The binder covers a mostly helical face of a HEAT repeat protein from Microseira wollei, where exposed aromatic and aliphatic side chains lie alongside arginines and lysines. It is a 76-residue minibinder with three helices. Nothing here is measured: the structures are predictions, and every binding outcome is inferred from them.

Target sequence: MGKIGDASAVESLLSSLKDENTDVRRNATYALGKIGNTAAAEALLYALNDPNYNIRITVVAALGEIGNTAAVQALFYALRDESIEVRKSVAYALGKIDNAAAVEVLS

Starting binder: SAREKIEEVMKEFDEEFKKLKTPEERLKLLRKTARELLKIILADFDEETKDAGDPEIEAVKKAVKEALEADARRAQ

In silico complex, binder last:
């Protein structure tokens, strides 16, 4: 049930990521971060195309919370974001995921 | 350009990631790739803000540096 429920929840939340209401999209992003599996990270990758940069920042934060392979790959793609605010959030999230990598970059 | 460098790193990552089978190998590549990308994007922040020294960028750099220095001391 949990696995089937997670897949169904992710599909439903993906639909909510397309809602015209920003609060709905933000809440869907939070929920996907809580699910935290590969499918959730892949849905969040879609949401990195949201026209609202504050939503994209929320998505980056959720991916940072998930921290699995799919989430890190999604964060790599988010480095292409046209908004410097989103790119700042990505740098922060990547640094938190791997402190050792961040140490080397900044030394 | 920073975008061109990022694209190059991502292309190499995608090709190498396909070859790796174990989670440990994949995690190693992810960390290496994250390191390379961080260097590019942090350098690009300086160029985009030019003469301003954007306080938010500087705050991010400072916070990351402080956390990394604390972690480095505990690595032993």
């Amino acid at each position: 049930m949990g696995k089937i429920g997670d897949a169904s929840a992710v599909e439903s939340l993906l639909s909510s990521l397309k809602d015209e209401n920003t609060d709905v999209r933000r809440n869907a992003t939070y929920a996907l971060g809580k699910i935290g599996n590969t499918a959730a990270a892949e849905a969040l990758l879609y949401a990195l195309n949201d026209p609202n940069y504050n939503i994209r920042i929320t998505v980056v934060a959720a991916l940072g919370e998930i921290g699995n392979t799919a989430a890190v790959q999604a964060l790599f793609y988010a480095l292409r974001d046209e908004s410097i605010e989103v790119r700042k959030s990505v740098a922060y999230a990547l640094g938190k995921i791997d402190n050792a990598a961040a140490v080397e970059v900044l030394s | 350009s920073a975008r061109e460098k990022i694209e190059e790193v991502m292309k190499e990552f995608d090709e190498e990631f396909k070859k790796l089978k174990t989670p440990e190998e994949r995690l190693k590549l992810l960390r290496k790739t994250a390191r390379e990308l961080l260097k590019i994007i942090l350098a690009d922040f300086d160029e985009e803000t030019k003469d301003a020294g954007d306080p938010e960028i500087e705050a991010v750099k400072k916070a990351v540096k402080e956390a990394l220095e604390a972690d480095a001391r505990r690595a032993q």

Initially, binder helices 1 and 2 surround target Phe76, while binder Glu7, Glu48 and Glu56 form salt bridges with target Arg80, Arg87 and Lys88, respectively. Each candidate is made from, and compared with, the best design so far, called the reference.

### Candidate 1

A34R/L68M is predicted to strengthen binding greatly. On binder helix 2, Ala34 touches only target Phe76. Arginine keeps that contact, packs against target Leu94, hydrogen-bonds to its backbone and forms a salt bridge with target Asp98. On helix 3, binder Leu68 grazes target Asn99, and methionine finds no lasting partner. Arginine's long stem and charged tip look like the explanation, although the edits are not separated. Both enter the reference.

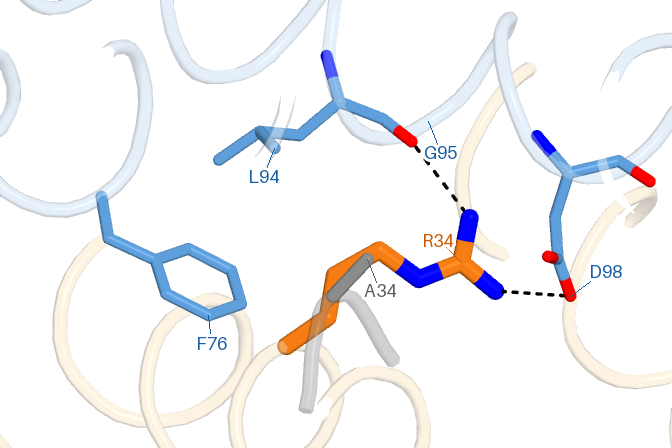
A34R beside target Phe76, Leu94 and Asp98, with the old side chain gray, the new one orange and target residues blue. These views use one predicted model apiece and draw its polar contacts as dashes; the text counts only contacts that most of the models share.

### Candidate 2

I6V/R34A/D44E is expected to hurt badly. No reliable complex emerges, so only the old contacts offer clues. Alanine cannot make binder Arg34's polar bonds, and valine shortens Ile6, which reaches from helix 1 to target Arg80. Binder Asp44 has no regular partner. Losing the arginine is a plausible but unproven cause.

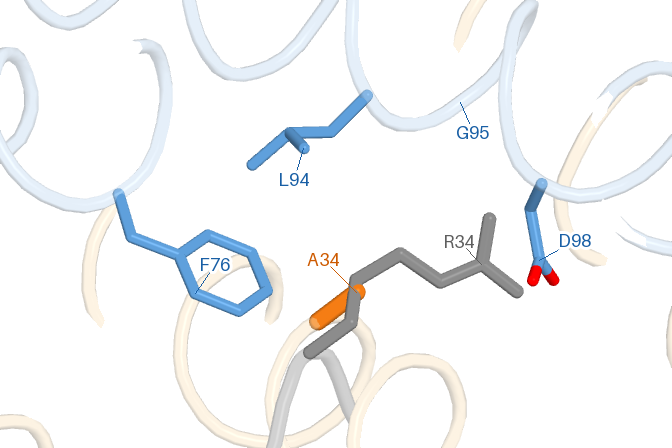
R34A with target Phe76, Leu94 and Asp98.

### Candidate 3

R34Q/F45W/E66L is computed to be highly unfavorable, and the binder's placement becomes uncertain. Glutamine lacks the charge to pair with target Asp98. Tryptophan may be too bulky where helix 2's Phe45 fits among target Ile84, Arg87, Lys88 and Ala91. Binder Glu66 only brushes target Lys96, making it a less obvious suspect.

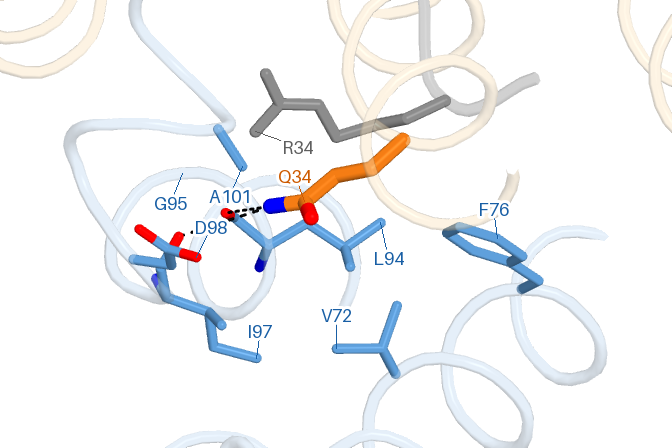
R34Q near target Phe76, Leu94, Ile97 and Asp98.

### Candidate 4

With R31Q/L37R/E48D, the design is expected to be a far weaker binder and has no dependable docked structure. All three edits lie on helix 2. Binder Leu37 rests against target Phe76 and Leu79, where arginine would probably bury a charge. Shortening binder Glu48 may also strain its salt bridge to target Arg87, whereas binder Arg31 has no stable contact to lose.

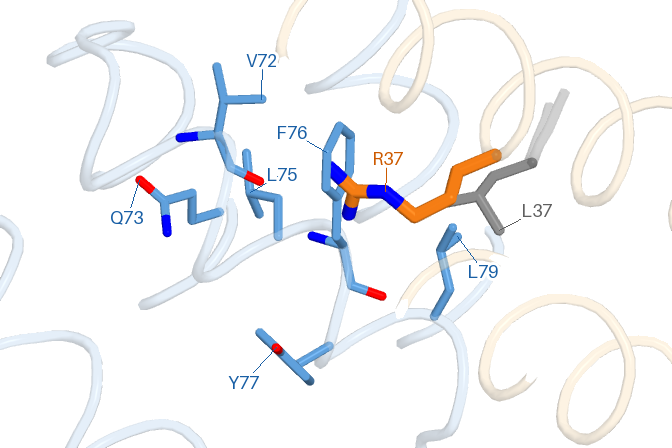
L37R overlaid on the reference pose, near target Phe76 and Leu79.

### Candidate 5

A63T is predicted to be neutral. On binder helix 3, alanine and threonine both meet target Tyr92, Gly95 and Lys96. There seems to be room for a branched side chain, but this one brings no clear gain, so the reference stays.

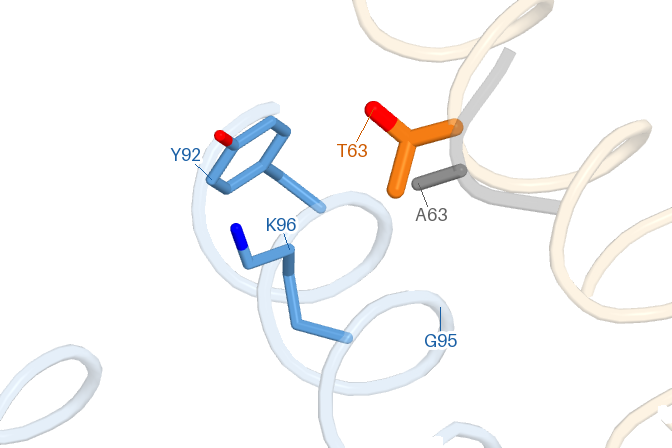
A63T against target Tyr92, Gly95 and Lys96.

### Candidate 6

D71S is predicted to weaken binding. Asp71, on binder helix 3, sits near the like-charged target Asp98, and serine replaces that repulsion with a hydrogen bond, so the local contacts do not explain the result. Elsewhere, binder Arg3 and Ile6 lose contacts with target Arg80, and binder Asp54 loses its salt bridge to target Lys88, suggesting a wider shift.

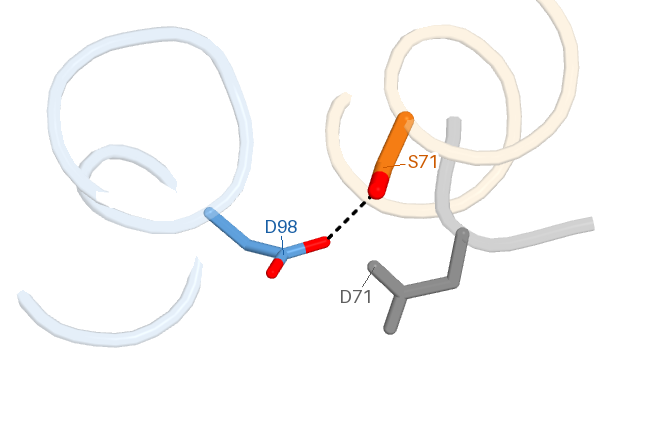
D71S next to target Asp98.

### Candidate 7

L27K/R31E/E66L is computed to be unfavorable. Helix 2's Leu27 packs against target Leu106, while lysine merely skims target Glu104. Binder position 31 remains unengaged, and position 66 trades a faint contact with target Lys96 for one with Asn99. Binder Ala63 also loses target Gly95 and Lys96. Reduced packing may account for the decline.

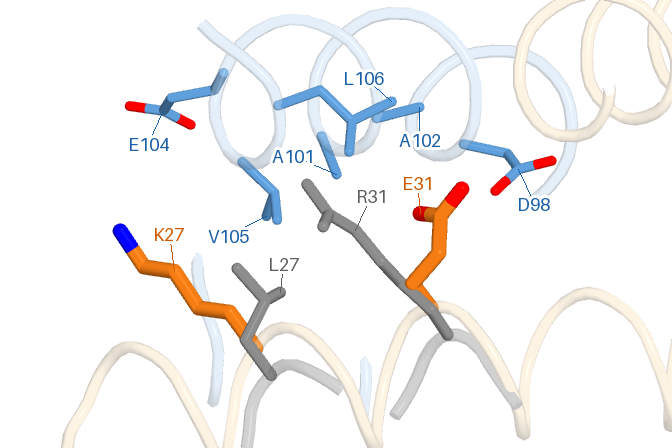
L27K/R31E near target Asp98, Glu104 and Leu106.

### Candidate 8

A63V is expected to help, and it joins the reference. Valine meets the same target residues as alanine: Tyr92, Gly95 and Lys96. In addition, binder Asp44 gains a salt bridge to target Arg87, and binder Val64 reaches target Ala91. Since the similarly shaped threonine is predicted to be neutral, this patch seems to reward extra bulk when it is nonpolar.

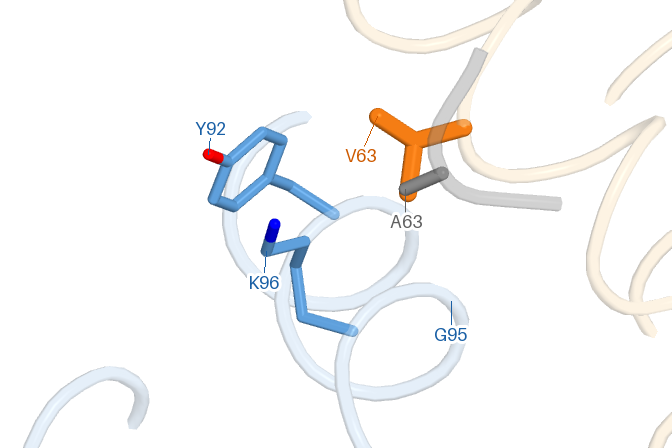
A63V against target Tyr92, Gly95 and Lys96.

### Candidate 9

D14K is expected to leave binding about the same and is not kept. Asp14, on binder helix 1, hydrogen-bonds to target Tyr77, and lysine makes no persistent contact. That bond appears dispensable, perhaps because water can replace it.

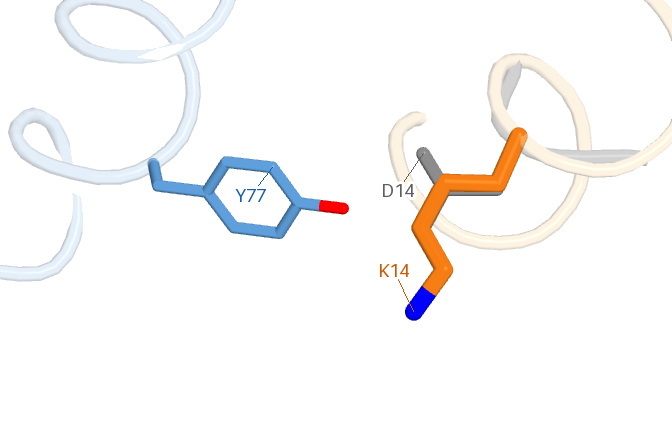
D14K beside target Tyr77.

### Candidate 10

For M10L, the predicted effect is neutral. Leucine preserves this helix 1 position's packing with target Phe76 and Tyr77 and adds Arg80, while binder Val64 loses target Ala91. Either hydrophobic side chain seems adequate, and the reference retains methionine.

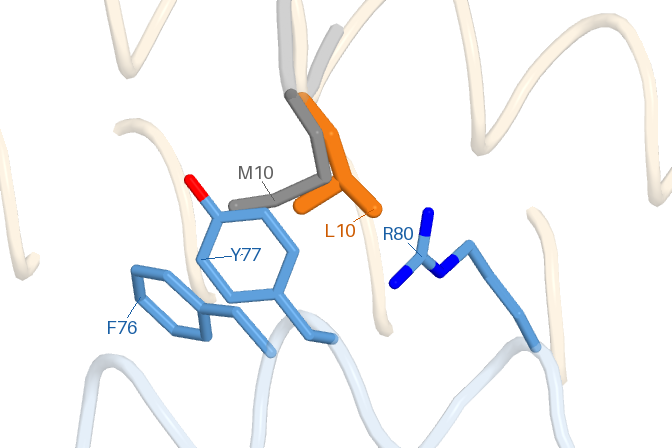
M10L with target Phe76, Tyr77 and Arg80.

### Candidate 11

A67N is predicted to be deleterious. Ala67 on binder helix 3 lies against target Gly95, whereas asparagine hydrogen-bonds to the backbone of target Ile97. Binder Ile6, Asp44 and Val64 lose contacts with target Leu79, Arg87 and Ala91, respectively. A larger polar group may unsettle the close fit that alanine and glycine allow.

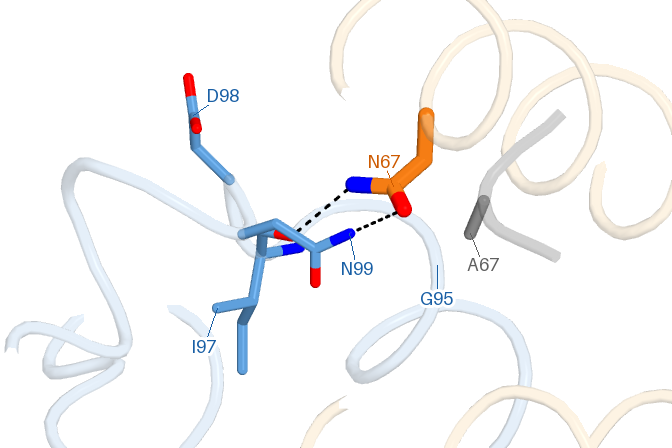
A67N near target Gly95, Ile97, Asp98 and Asn99.

### Candidate 12

R3Q/L38D/E48I is predicted to weaken binding sharply, leaving no trustworthy model of the complex. Aspartate puts a charge where helix 2's Leu38 meets the nonpolar target Ala91 and Leu94. Isoleucine cannot reproduce binder Glu48's salt bridge to target Arg87, and replacing binder Arg3 may disturb its hydrogen bond to target Arg80's backbone. Any of these could contribute.

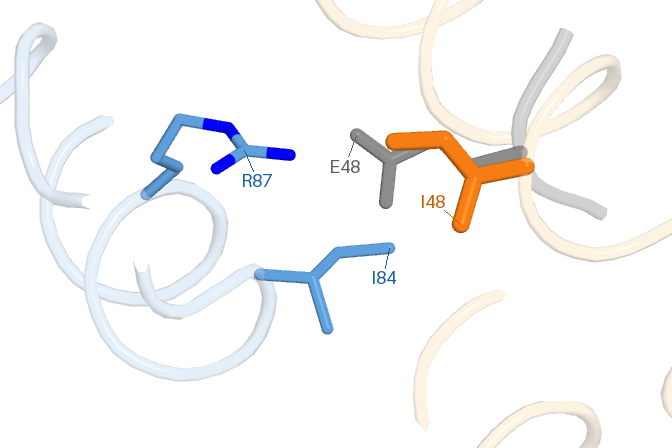
E48I beside target Ile84 and Arg87.

### Candidate 13

E56D/V60I/V64S, all on helix 3, is computed to make little difference. Binder Asp56 retains the salt bridge to target Lys88, and binder Ile60 adds that lysine to valine's partners, target Ala91 and Tyr92. Binder Ser64 gives up target Ala91. Gains and losses may cancel, and the reference is unchanged.

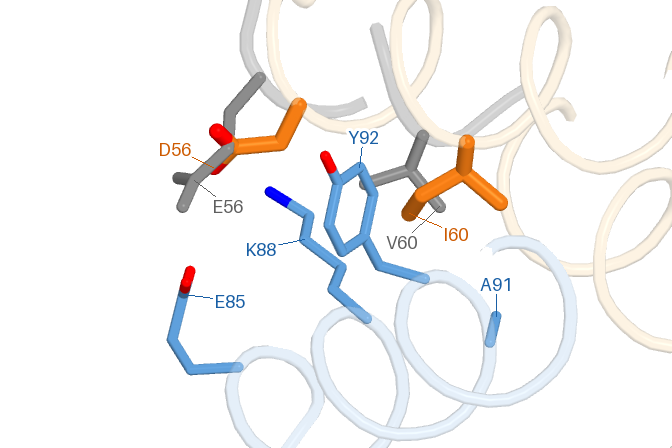
V60I/E56D with target Glu85, Lys88, Ala91 and Tyr92.

### Candidate 14

L30R/L37V/I57F is expected to be a much weaker binder, with no well-defined placement. On helix 2, arginine brings charge to Leu30's site against target Thr69, Val72 and Phe76, and valine has less reach than Leu37 toward target Phe76 and Leu79. On helix 3, phenylalanine enlarges Ile57 beside target Lys88. Disrupted packing around target Phe76 is one reasonable reading.

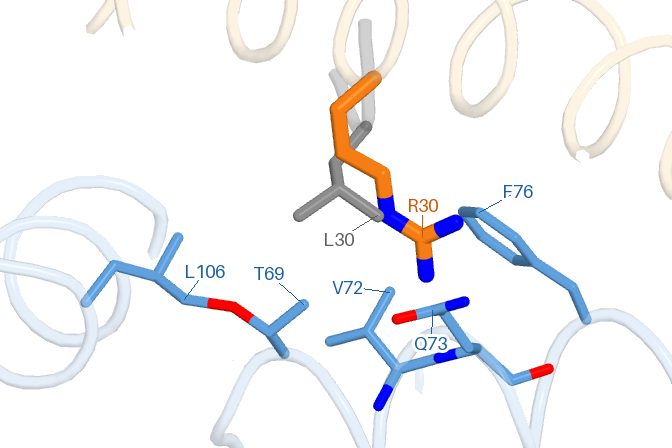
L30R overlaid on the reference pose, near target Thr69, Val72 and Phe76.

### Candidate 15

F17V is predicted to be neutral and is not adopted. Phe17 on binder helix 1 covers target Thr69 and Gln73, while valine hardly reaches the latter. This edge of the interface apparently does not need a large ring.

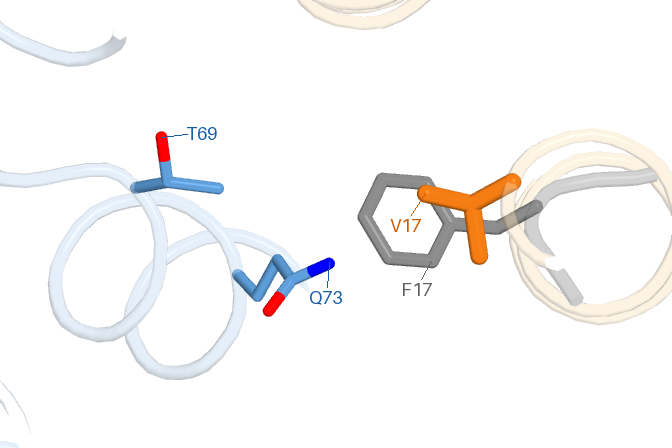
F17V beside target Thr69 and Gln73.

### Candidate 16

D14A is expected neither to help nor to hurt, so the reference stands. Like lysine, alanine removes the hydrogen bond from helix 1 to target Tyr77, reinforcing the impression that it contributes little.

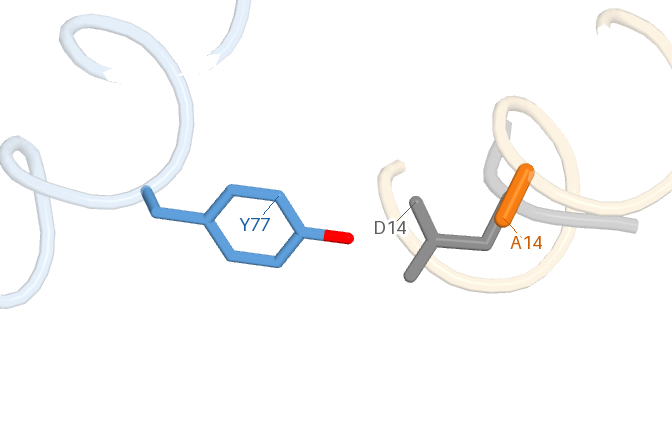
D14A next to target Tyr77.

### Candidate 17

M10L/D71A is expected to hurt. Binder Leu10 again meets target Phe76, Tyr77 and Arg80. In the current reference, binder Asp71 hydrogen-bonds to target Asn99, and alanine loses that link. Because M10L alone is predicted to be neutral, suspicion falls on D71A, in keeping with the D71S result.

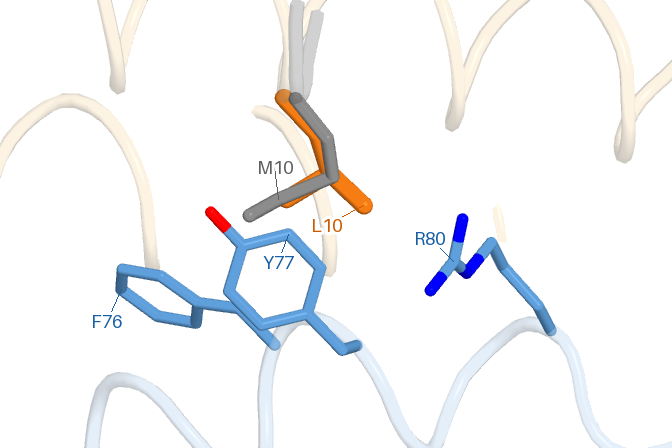
M10L near target Phe76, Tyr77 and Arg80.

### Candidate 18

M10L/D14A/I57M is predicted to be beneficial, and all three edits are kept. Binder Leu10 adds packing with target Arg80, and binder Ala14 only grazes target Tyr77. On helix 3, Met57 lies against target Lys88, as isoleucine does. The first two edits are each predicted to be neutral alone, which points to the flexible methionine or to the combination. The contacts do not settle which.

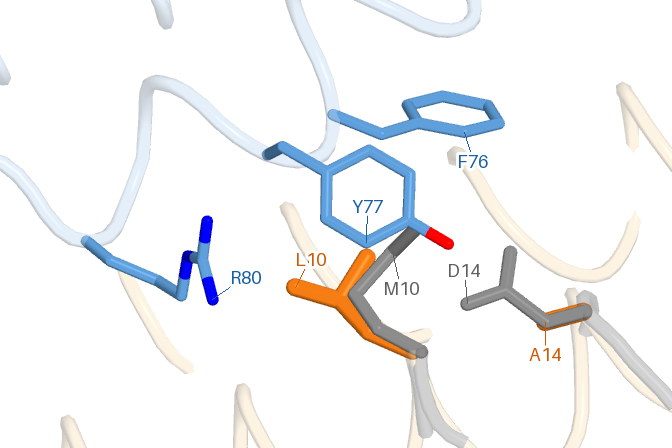
M10L/D14A with target Phe76, Tyr77 and Arg80.

### What the predictions favor

Candidate 18 is the best design overall and is expected to be a far stronger binder than the start. It carries M10L/D14A/A34R/I57M/A63V/L68M.

Final binder: SAREKIEEVLKEFAEEFKKLKTPEERLKLLRKTRRELLKIILADFDEETKDAGDPEMEAVKKVVKEAMEADARRAQ

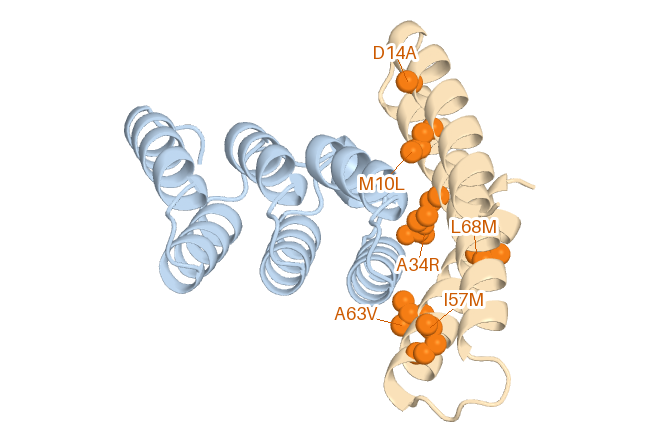
The final complex, with the target pale blue, the binder pale orange and side chains that differ from the start as orange spheres.

The predictions favor a hydrophobic cover over target Phe76 and Leu79, supplied by binder Leu10, Phe13, Leu30, Leu37 and Ile41 and extended toward target Ala91 by binder Leu38 and Phe45. They also favor arginine at binder position 34, which in the final model packs against target Phe76 and hydrogen-bonds to the backbones of target Leu94 and Ile97.

On binder helix 3, the preferred residues are valine at 63, a small alanine at 67 and aspartate at 71, with nonpolar side chains at 57 and 60. Acidic binder residues at 44, 48, 54 and 56 complement the region around target Arg87 and Lys88. Binder positions 14 and 17 appear tolerant.

The predictions argue against replacing binder Arg34 or putting charge at binder positions 30, 37 and 38, though each of those changes comes bundled with other edits. They also caution against judging an edit by a new hydrogen bond, since D71S and A67N each gain one while losing contacts elsewhere.